An antibody Fv against a FIMAH domain, one change at a time

We start with an antibody Fv modelled against the helices of a FIMAH domain-containing protein from Bacillaceae. All the structures and effects on binding here come from computational prediction, and none from a laboratory experiment.

The target, possibly one domain of the full protein, is: MKVLVEDFEEAGEFTSDNAAHSLNMHLTAVERFENQEAAEKVINHMNSFKLLLDQQKDNELISENAYETLQSASDILIDQWE

The starting design is: VH: DVQLQESGPSLVKPSQTLSLTCSVTGDSITDMKSSWIRKFPGNRLEYMGYVHFDGSLAYNPSLKSRISITRDTSKNQYYLDLNSVTTEDTATYYCANDIPQYWGQGTLVTVSA VL: DIVLTQSPATLSVTPGNSVSLSCRASQSVRNYLHWYQQKSHESPRLLIKYATTRNSGIPSRFSGSGSGTDFTLSINSVETEDFGMYFCQQGASTISTFGGGTKLEIK

The two are predicted to dock like this:
């Protein structure tokens, strides 16, 4: 998922560098919890990531395309850890 | 699993600064959102603010000029400072993590002349 | 600010009967609506997160429904241990807000 965020950033799908950076900070934490096999923390931090996506969408910081793609990828990852 | 415990004075005089400590065990504050929430007499709950896992802060706008939340990751503690208190700040103060998932036991702080 | 309106303010019920508690938001909070129970002299206890998901260790007689602006907490076959205060909380805003609470008491 971090590669997706970086690709969307390079494509200009965020209105600020801070928006993409905040998403990557969450995904770095999630990656750490995945490596620890800490399923509850993975799910909790992915739900925090989804909230951040919704907030960025509402504040027009993220494109519809990036928003929908990242939300779908988030749902898949949460389902894998449930 | 995660345990949070508030500590600090139970009585503060008007115009003083209210300072509370939350001690966290069972998990690291670098892995969670660390919040302060208070309950007024009459069962009204107010979300005061948080420090997130990455150290980022957010404050309730009604408190923004008076509130400060800090942390010490080496002690696994985070702190509330509320300046210039009045009797209207009398409440039970809770520390809590994430949505919140877990809450401390709460500490009653009375502001009285 | 997003205002959460809980109704009724007080709900009297005989143990064994079922009840529903309402929480209505002044604007959409999507599924970022959480329910808490608080008994006298205790801290709040998370019951339902994200509108419908029971927290770990919460009895199956508790369930949540709704999305957007209209939410319901249902307690099927109320037990004596269930009496106390119930609060909803929206987590959609950077700074959360809480409802005013519903007191569940014995009839």

Numbering runs sequentially along each chain, without an antibody scheme. In CDR-H1, VH D27 forms a salt bridge with target K41, and VH D31 pairs with R32 and K41. VH F53, in CDR-H2, rests against target M25, H26 and H45. On the light chain, VL R30 pairs with target D54 and D58, while VL Y32 lies against L51 and D54. VL Y50 touches target N47, and the backbone of VL A92 hydrogen-bonds to Q55. Each trial is compared with the best design so far, which we call the parent sequence.

Trial 1 makes the change VH D98R in CDR-H3, where the aspartate has no steady contact with the target. This is predicted to be very harmful. The variant cannot be placed on the target with confidence, so we have no contacts to explain the result.

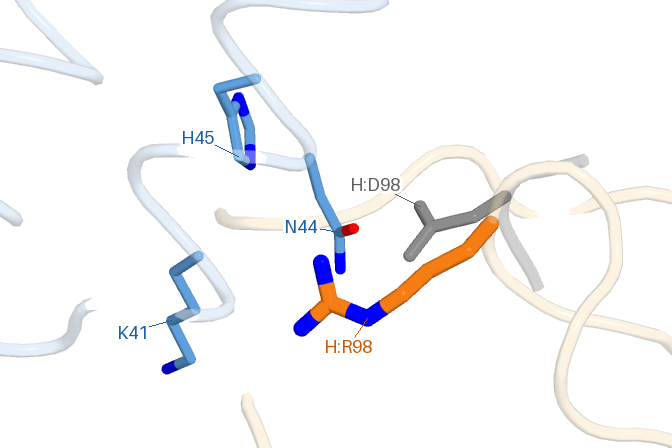
VH D98R is laid onto the parent's pose, with the old side chain gray, the new one orange, and target K41, N44 and H45 blue. Dashes in these pictures mark polar contacts in a single prediction; a bond that most other predictions lack is treated as absent in the text.

Trial 2, VH F53N, replaces the ring that rests on target M25, H26 and H45. The prediction is strongly harmful. Asparagine only grazes M25 and A29, and VH D31 loses its salt bridge to K41. A small polar group probably cannot cover the surface that phenylalanine does.

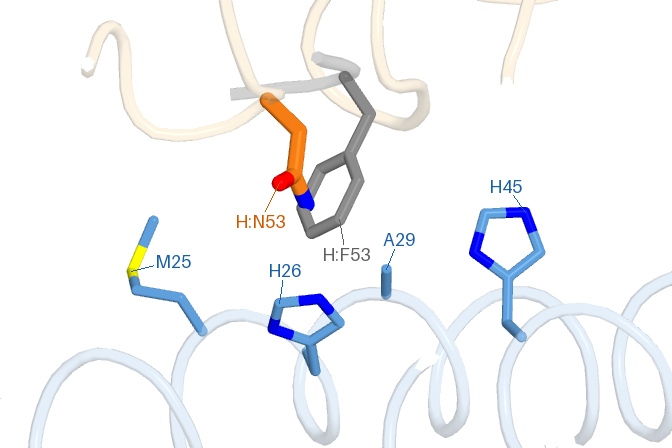
VH F53N is shown with target M25, H26, A29 and H45.

In trial 3 we have VH M32E, at a CDR-H1 methionine with no lasting target contact. The change is predicted to be helpful, and it joins the parent sequence. The glutamate makes no steady contact in this model either. Extra negative charge may suit a loop facing target R32 and K41, but that is an inference.

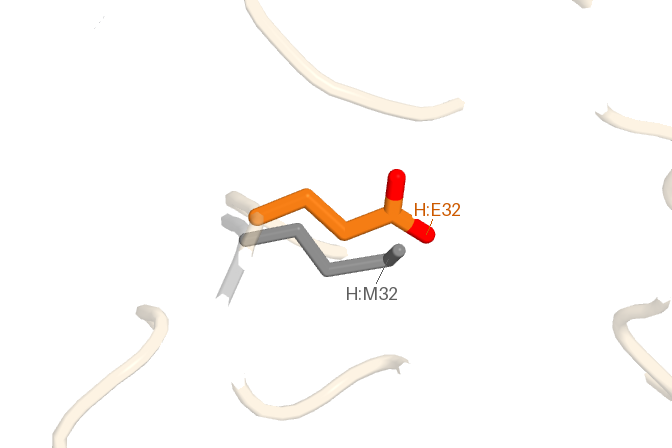
VH M32E is shown with no target residue near enough to draw.

Next door, trial 4 makes VH D31I. Besides pairing with target R32 and K41, this aspartate leans on F33 and hydrogen-bonds through its backbone to H45. Replacing it is predicted to be very harmful. No reliable pose emerges, though the loss of charge pairing is a plausible cause.

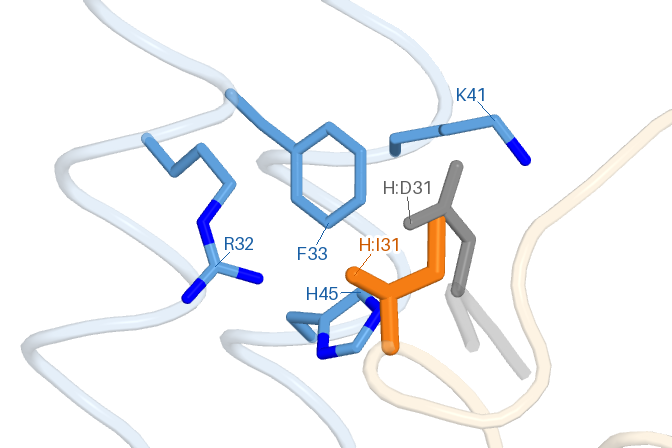
VH D31I is shown with target R32, F33, K41 and H45.

Trial 5, VH D31F, puts an aromatic ring in place of that same partner of target R32 and K41. It comes out as harmful in the prediction, though less so than isoleucine. The ring lies against R32 and F33, the backbone bond to H45 survives, and VH E32 picks up a salt bridge with K41. Apparently these make up only part of what the aspartate supplies.

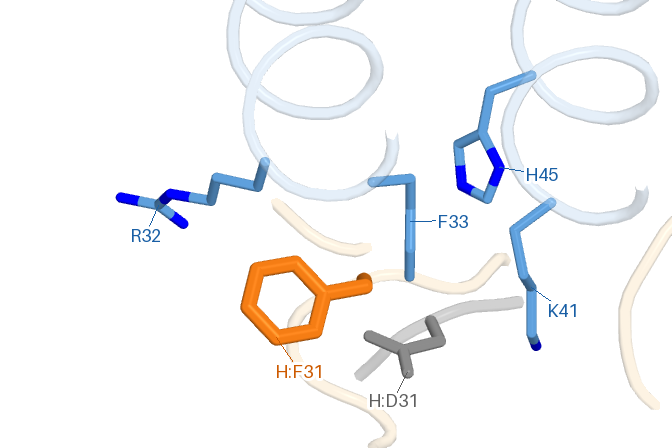
VH D31F appears beside target R32, F33, K41 and H45.

Trial 6 takes us to CDR-L1 with VL R30S. The arginine lies along target D54 and forms salt bridges with D54 and D58, although it also sits near the positive K57. The predicted effect is severely harmful. Serine holds no steady contact, which suggests that reaching the acidic pair matters more than escaping any repulsion from K57.

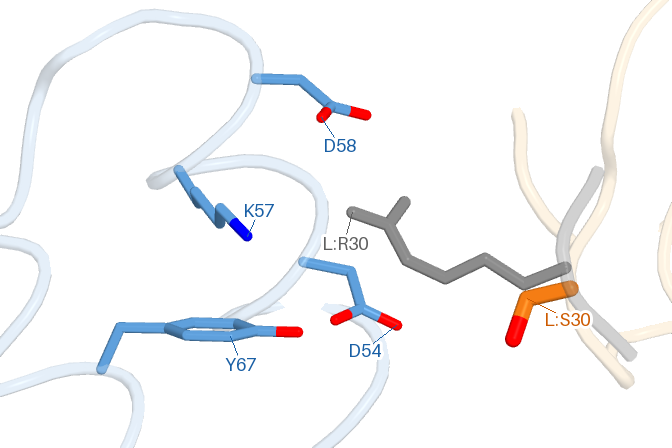
VL R30S is shown with target D54, K57, D58 and Y67.

Trial 7 is VH F53Q, at the ring that covers target M25 and H26 in the current parent sequence. This is predicted to be very harmful. Glutamine merely brushes H45. It is longer than asparagine, but extra reach seems no substitute for a broad hydrophobic face.

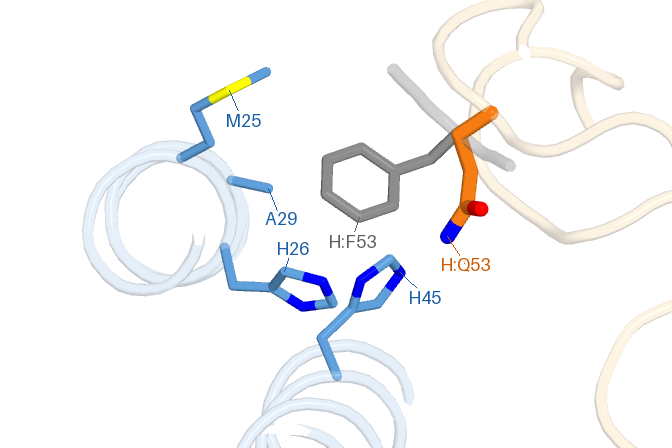
VH F53Q appears with target M25, H26, A29 and H45.

In trial 8, VH D31M swaps the aspartate that pairs with target R32 and K41 for a flexible, uncharged side chain. The change is predicted to be strongly harmful. Yet methionine nestles against A29, R32 and F33 and keeps the backbone bond to H45. VH E32 also pairs with target K41, and VH Q101 gains hydrogen bonds to E40 and N44. New contacts, it seems, need not repay the loss of a well-placed charge.

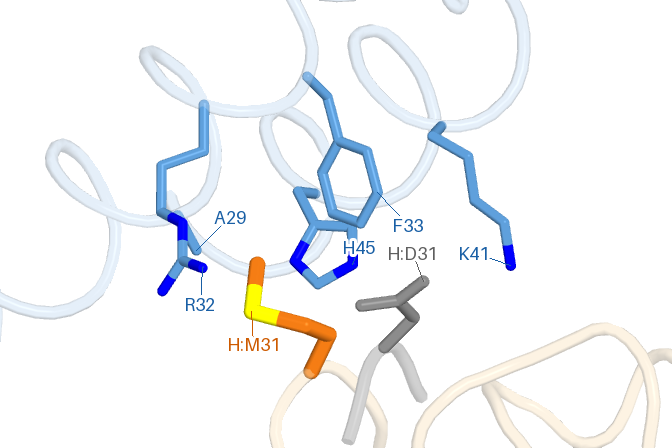
VH D31M is shown among target A29, R32, F33, K41 and H45.

Trial 9, VL R30Y, replaces the arginine that bridges target D54 and D58. The prediction is that this is harmful, though milder than serine. Tyrosine lies against both aspartates and hydrogen-bonds to D58, so it probably preserves some of the fit while giving up the charge attraction.

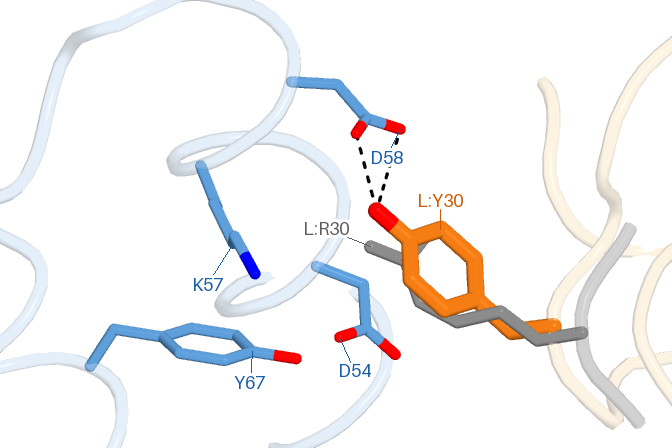
VL R30Y appears beside target D54, K57, D58 and Y67.

Trial 10 makes VL L33F, at a CDR-L1 leucine that does not steadily touch the target. It is predicted to be harmless but brings no gain, so the parent sequence keeps leucine. Phenylalanine also stays out of the interface, which may be why little changes.

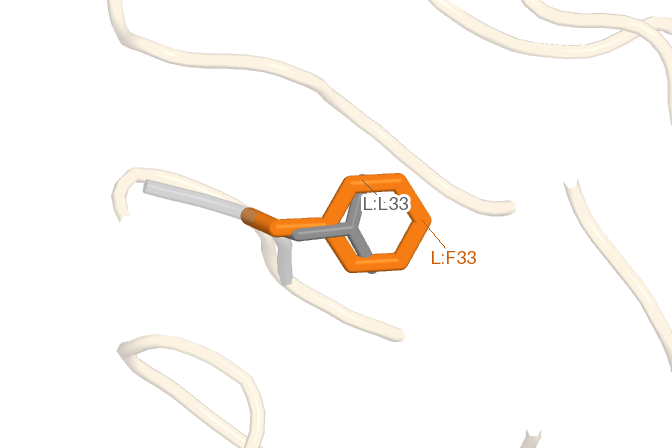
VL L33F is shown without target residues, as none lies close enough.

In trial 11 the change is VL A92Y, in CDR-L3, where alanine offers only its backbone hydrogen bond to target Q55. This one is predicted to be helpful and is carried forward. Tyrosine keeps that bond, lays its ring against Q55 and hydrogen-bonds to D58. Elsewhere, VH D54 comes to rest on target M25. The likely benefit is a side chain long enough to use polar surface that alanine cannot reach.

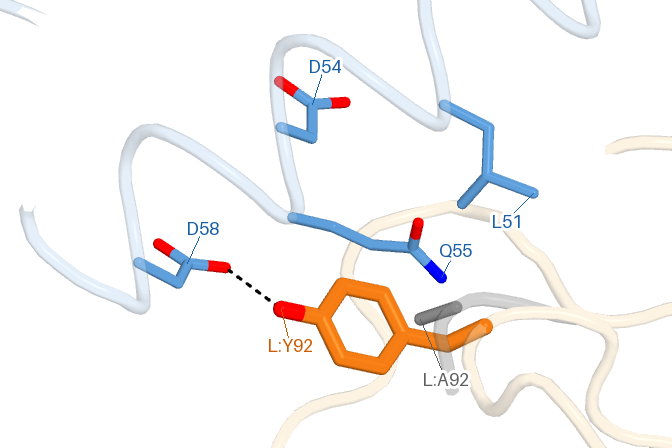
VL A92Y is shown with target L51, D54, Q55 and D58.

Trial 12, VL Y92G, removes the side chain that now touches target Q55 and D58. Doing so is predicted to be harmful. Glycine retains only the backbone bond to Q55, supporting the idea that the tyrosine side chain itself contributes.

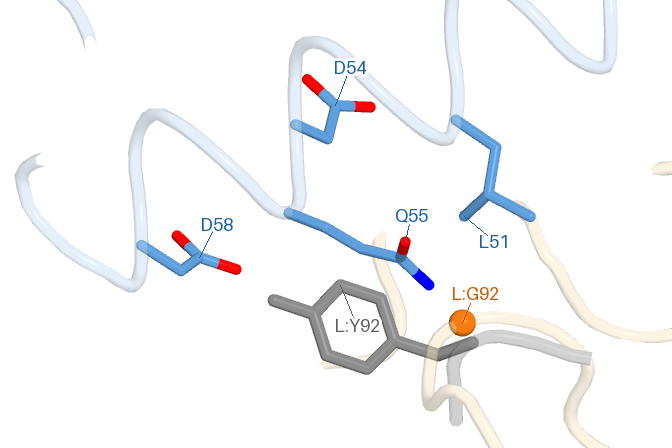
VL Y92G appears with target L51, D54, Q55 and D58.

With trial 13 we return to the arginine paired with target D54 and D58, now as VL R30I. The predicted effect is harmful. Isoleucine still touches D54 but cannot form salt bridges. VH F53 gains contact with target M25 and VH Q101 bonds to E40, apparently without offsetting the lost charge.

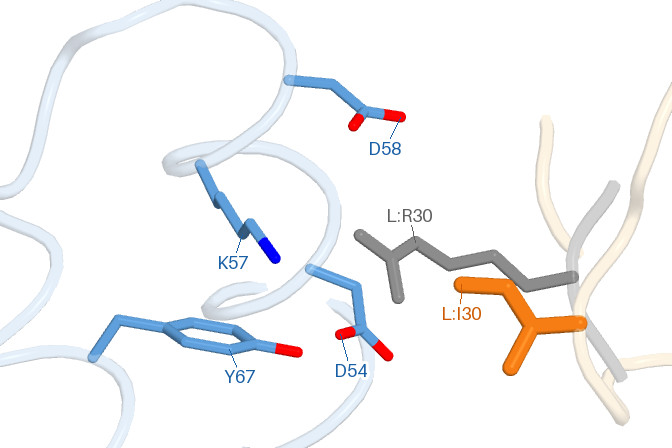
VL R30I is shown beside target D54, K57, D58 and Y67.

Trial 14 is VL S93Q, at a CDR-L3 serine that just skims target Q55. The prediction is essentially neutral, and serine stays. Glutamine makes the same glancing contact, so its added length seems to find nothing useful.

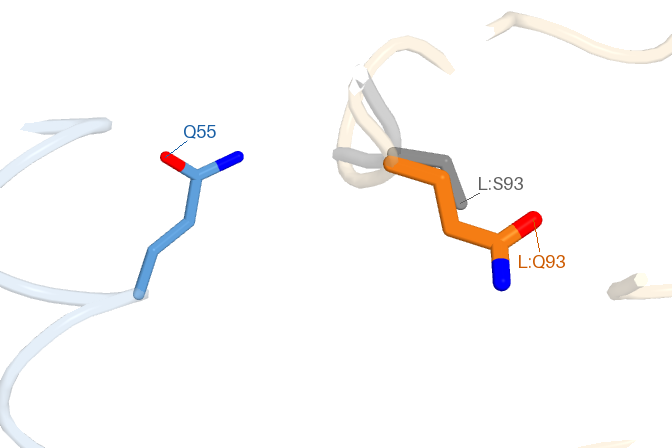
VL S93Q is shown near target Q55.

Trial 15 makes VH D98R again, on a parent sequence that now carries VH M32E and VL A92Y, and in which the aspartate grazes target N44. This time it is predicted to be helpful, and the parent sequence takes it up. Arginine forms a salt bridge with target E40, a plausible source of the gain. The same change is very harmful in the trial 1 prediction, so the background matters. Perhaps the intervening changes settle a pose from which arginine can reach E40, but we cannot tell whether one or both are needed.

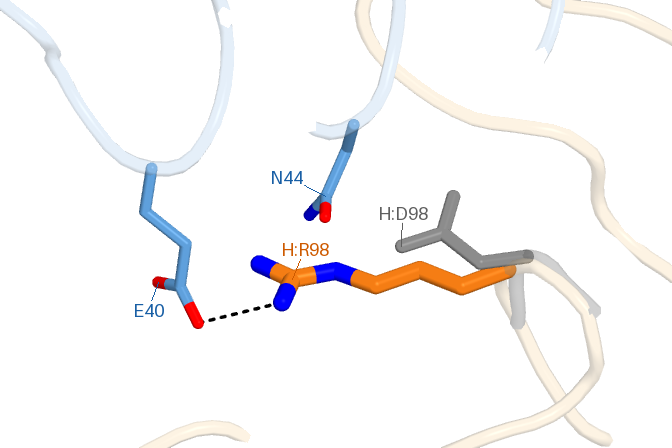
VH D98R is shown with target E40 and N44.

Trial 16, VH S28D, adds an acid to CDR-H1 where serine lightly touches target K41. It is predicted to be harmless, with no clear benefit, and is not kept. Aspartate also only brushes K41, suggesting that an opposite charge nearby does little without the geometry to pair.

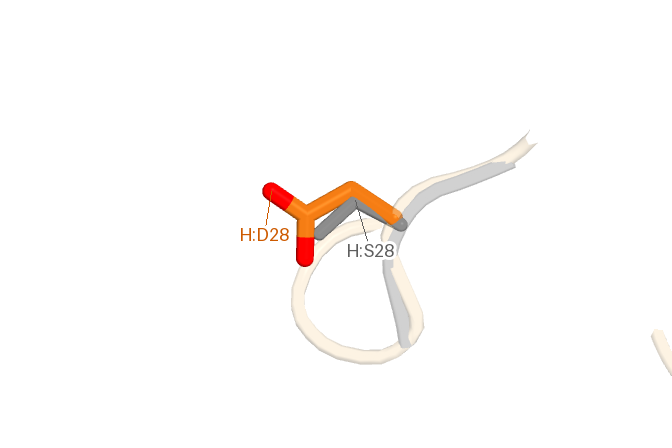
VH S28D is shown with no target residue within drawing distance.

Trial 17 makes VH F53R, at the ring now resting on target H26, A29 and H45. The change is predicted to be very harmful. We get no trustworthy pose to inspect, but the result fits the idea that this patch prefers a hydrophobic ring to polar or charged groups.

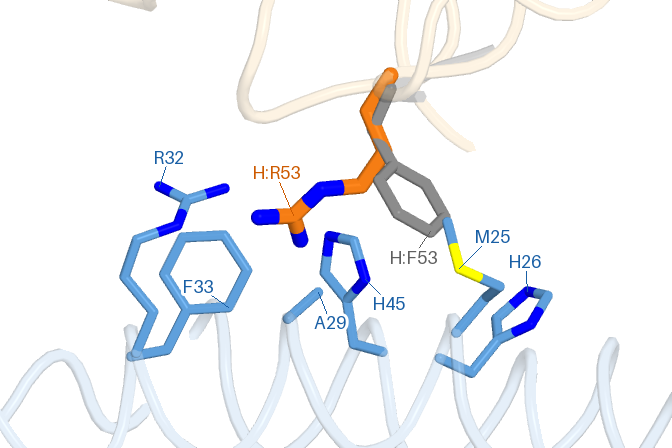
VH F53R is laid onto the parent's pose beside target M25, H26, A29, R32, F33 and H45.

The best design is therefore the one from trial 15, carrying VH M32E/D98R and VL A92Y. It is predicted to be far better than the start, and its interface is modelled with confidence. In that model, VH E32 also forms a salt bridge with target K41.

The final design is: VH: DVQLQESGPSLVKPSQTLSLTCSVTGDSITDEKSSWIRKFPGNRLEYMGYVHFDGSLAYNPSLKSRISITRDTSKNQYYLDLNSVTTEDTATYYCANRIPQYWGQGTLVTVSA VL: DIVLTQSPATLSVTPGNSVSLSCRASQSVRNYLHWYQQKSHESPRLLIKYATTRNSGIPSRFSGSGSGTDFTLSINSVETEDFGMYFCQQGYSTISTFGGGTKLEIK

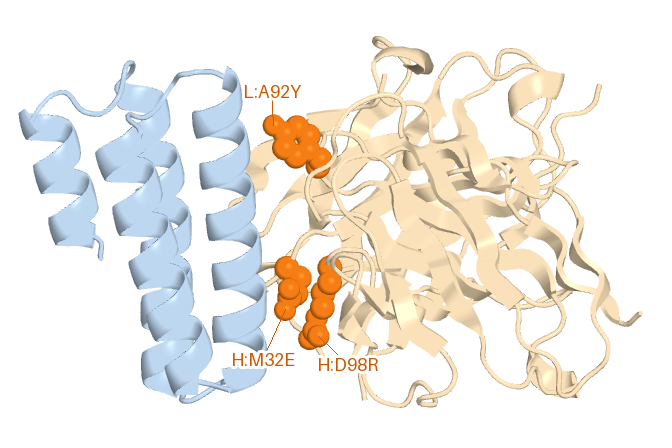
The final complex shows the target in pale blue, the binder in pale orange, and the side chains that differ from the start as orange spheres.

So what does this target want? The predictions favor acids facing its R32 and K41, above all VH D31, accompanied by VH D27 and E32. They favor arginine facing its acidic residues, with VL R30 at target D54 and D58 and, in a suitable background, VH R98 at target E40. They also favor aromatic rings: phenylalanine at VH 53 against target H26, A29 and H45, and tyrosine at VL 92 reaching Q55 and D58. VL Y32 and Y50 hold their contacts in the final model, although no trial tests them.

The predictions argue against trading the charges at VH 31 or VL 30 for neutral side chains, even when new contacts appear, against polar replacements at VH 53, and against stripping the side chain from VL 92. The changes tried at VH 28, VL 33 and VL 93 offer little. The favored binder matches each charged patch with an opposite charge that can reach it, and keeps its rings against the helices.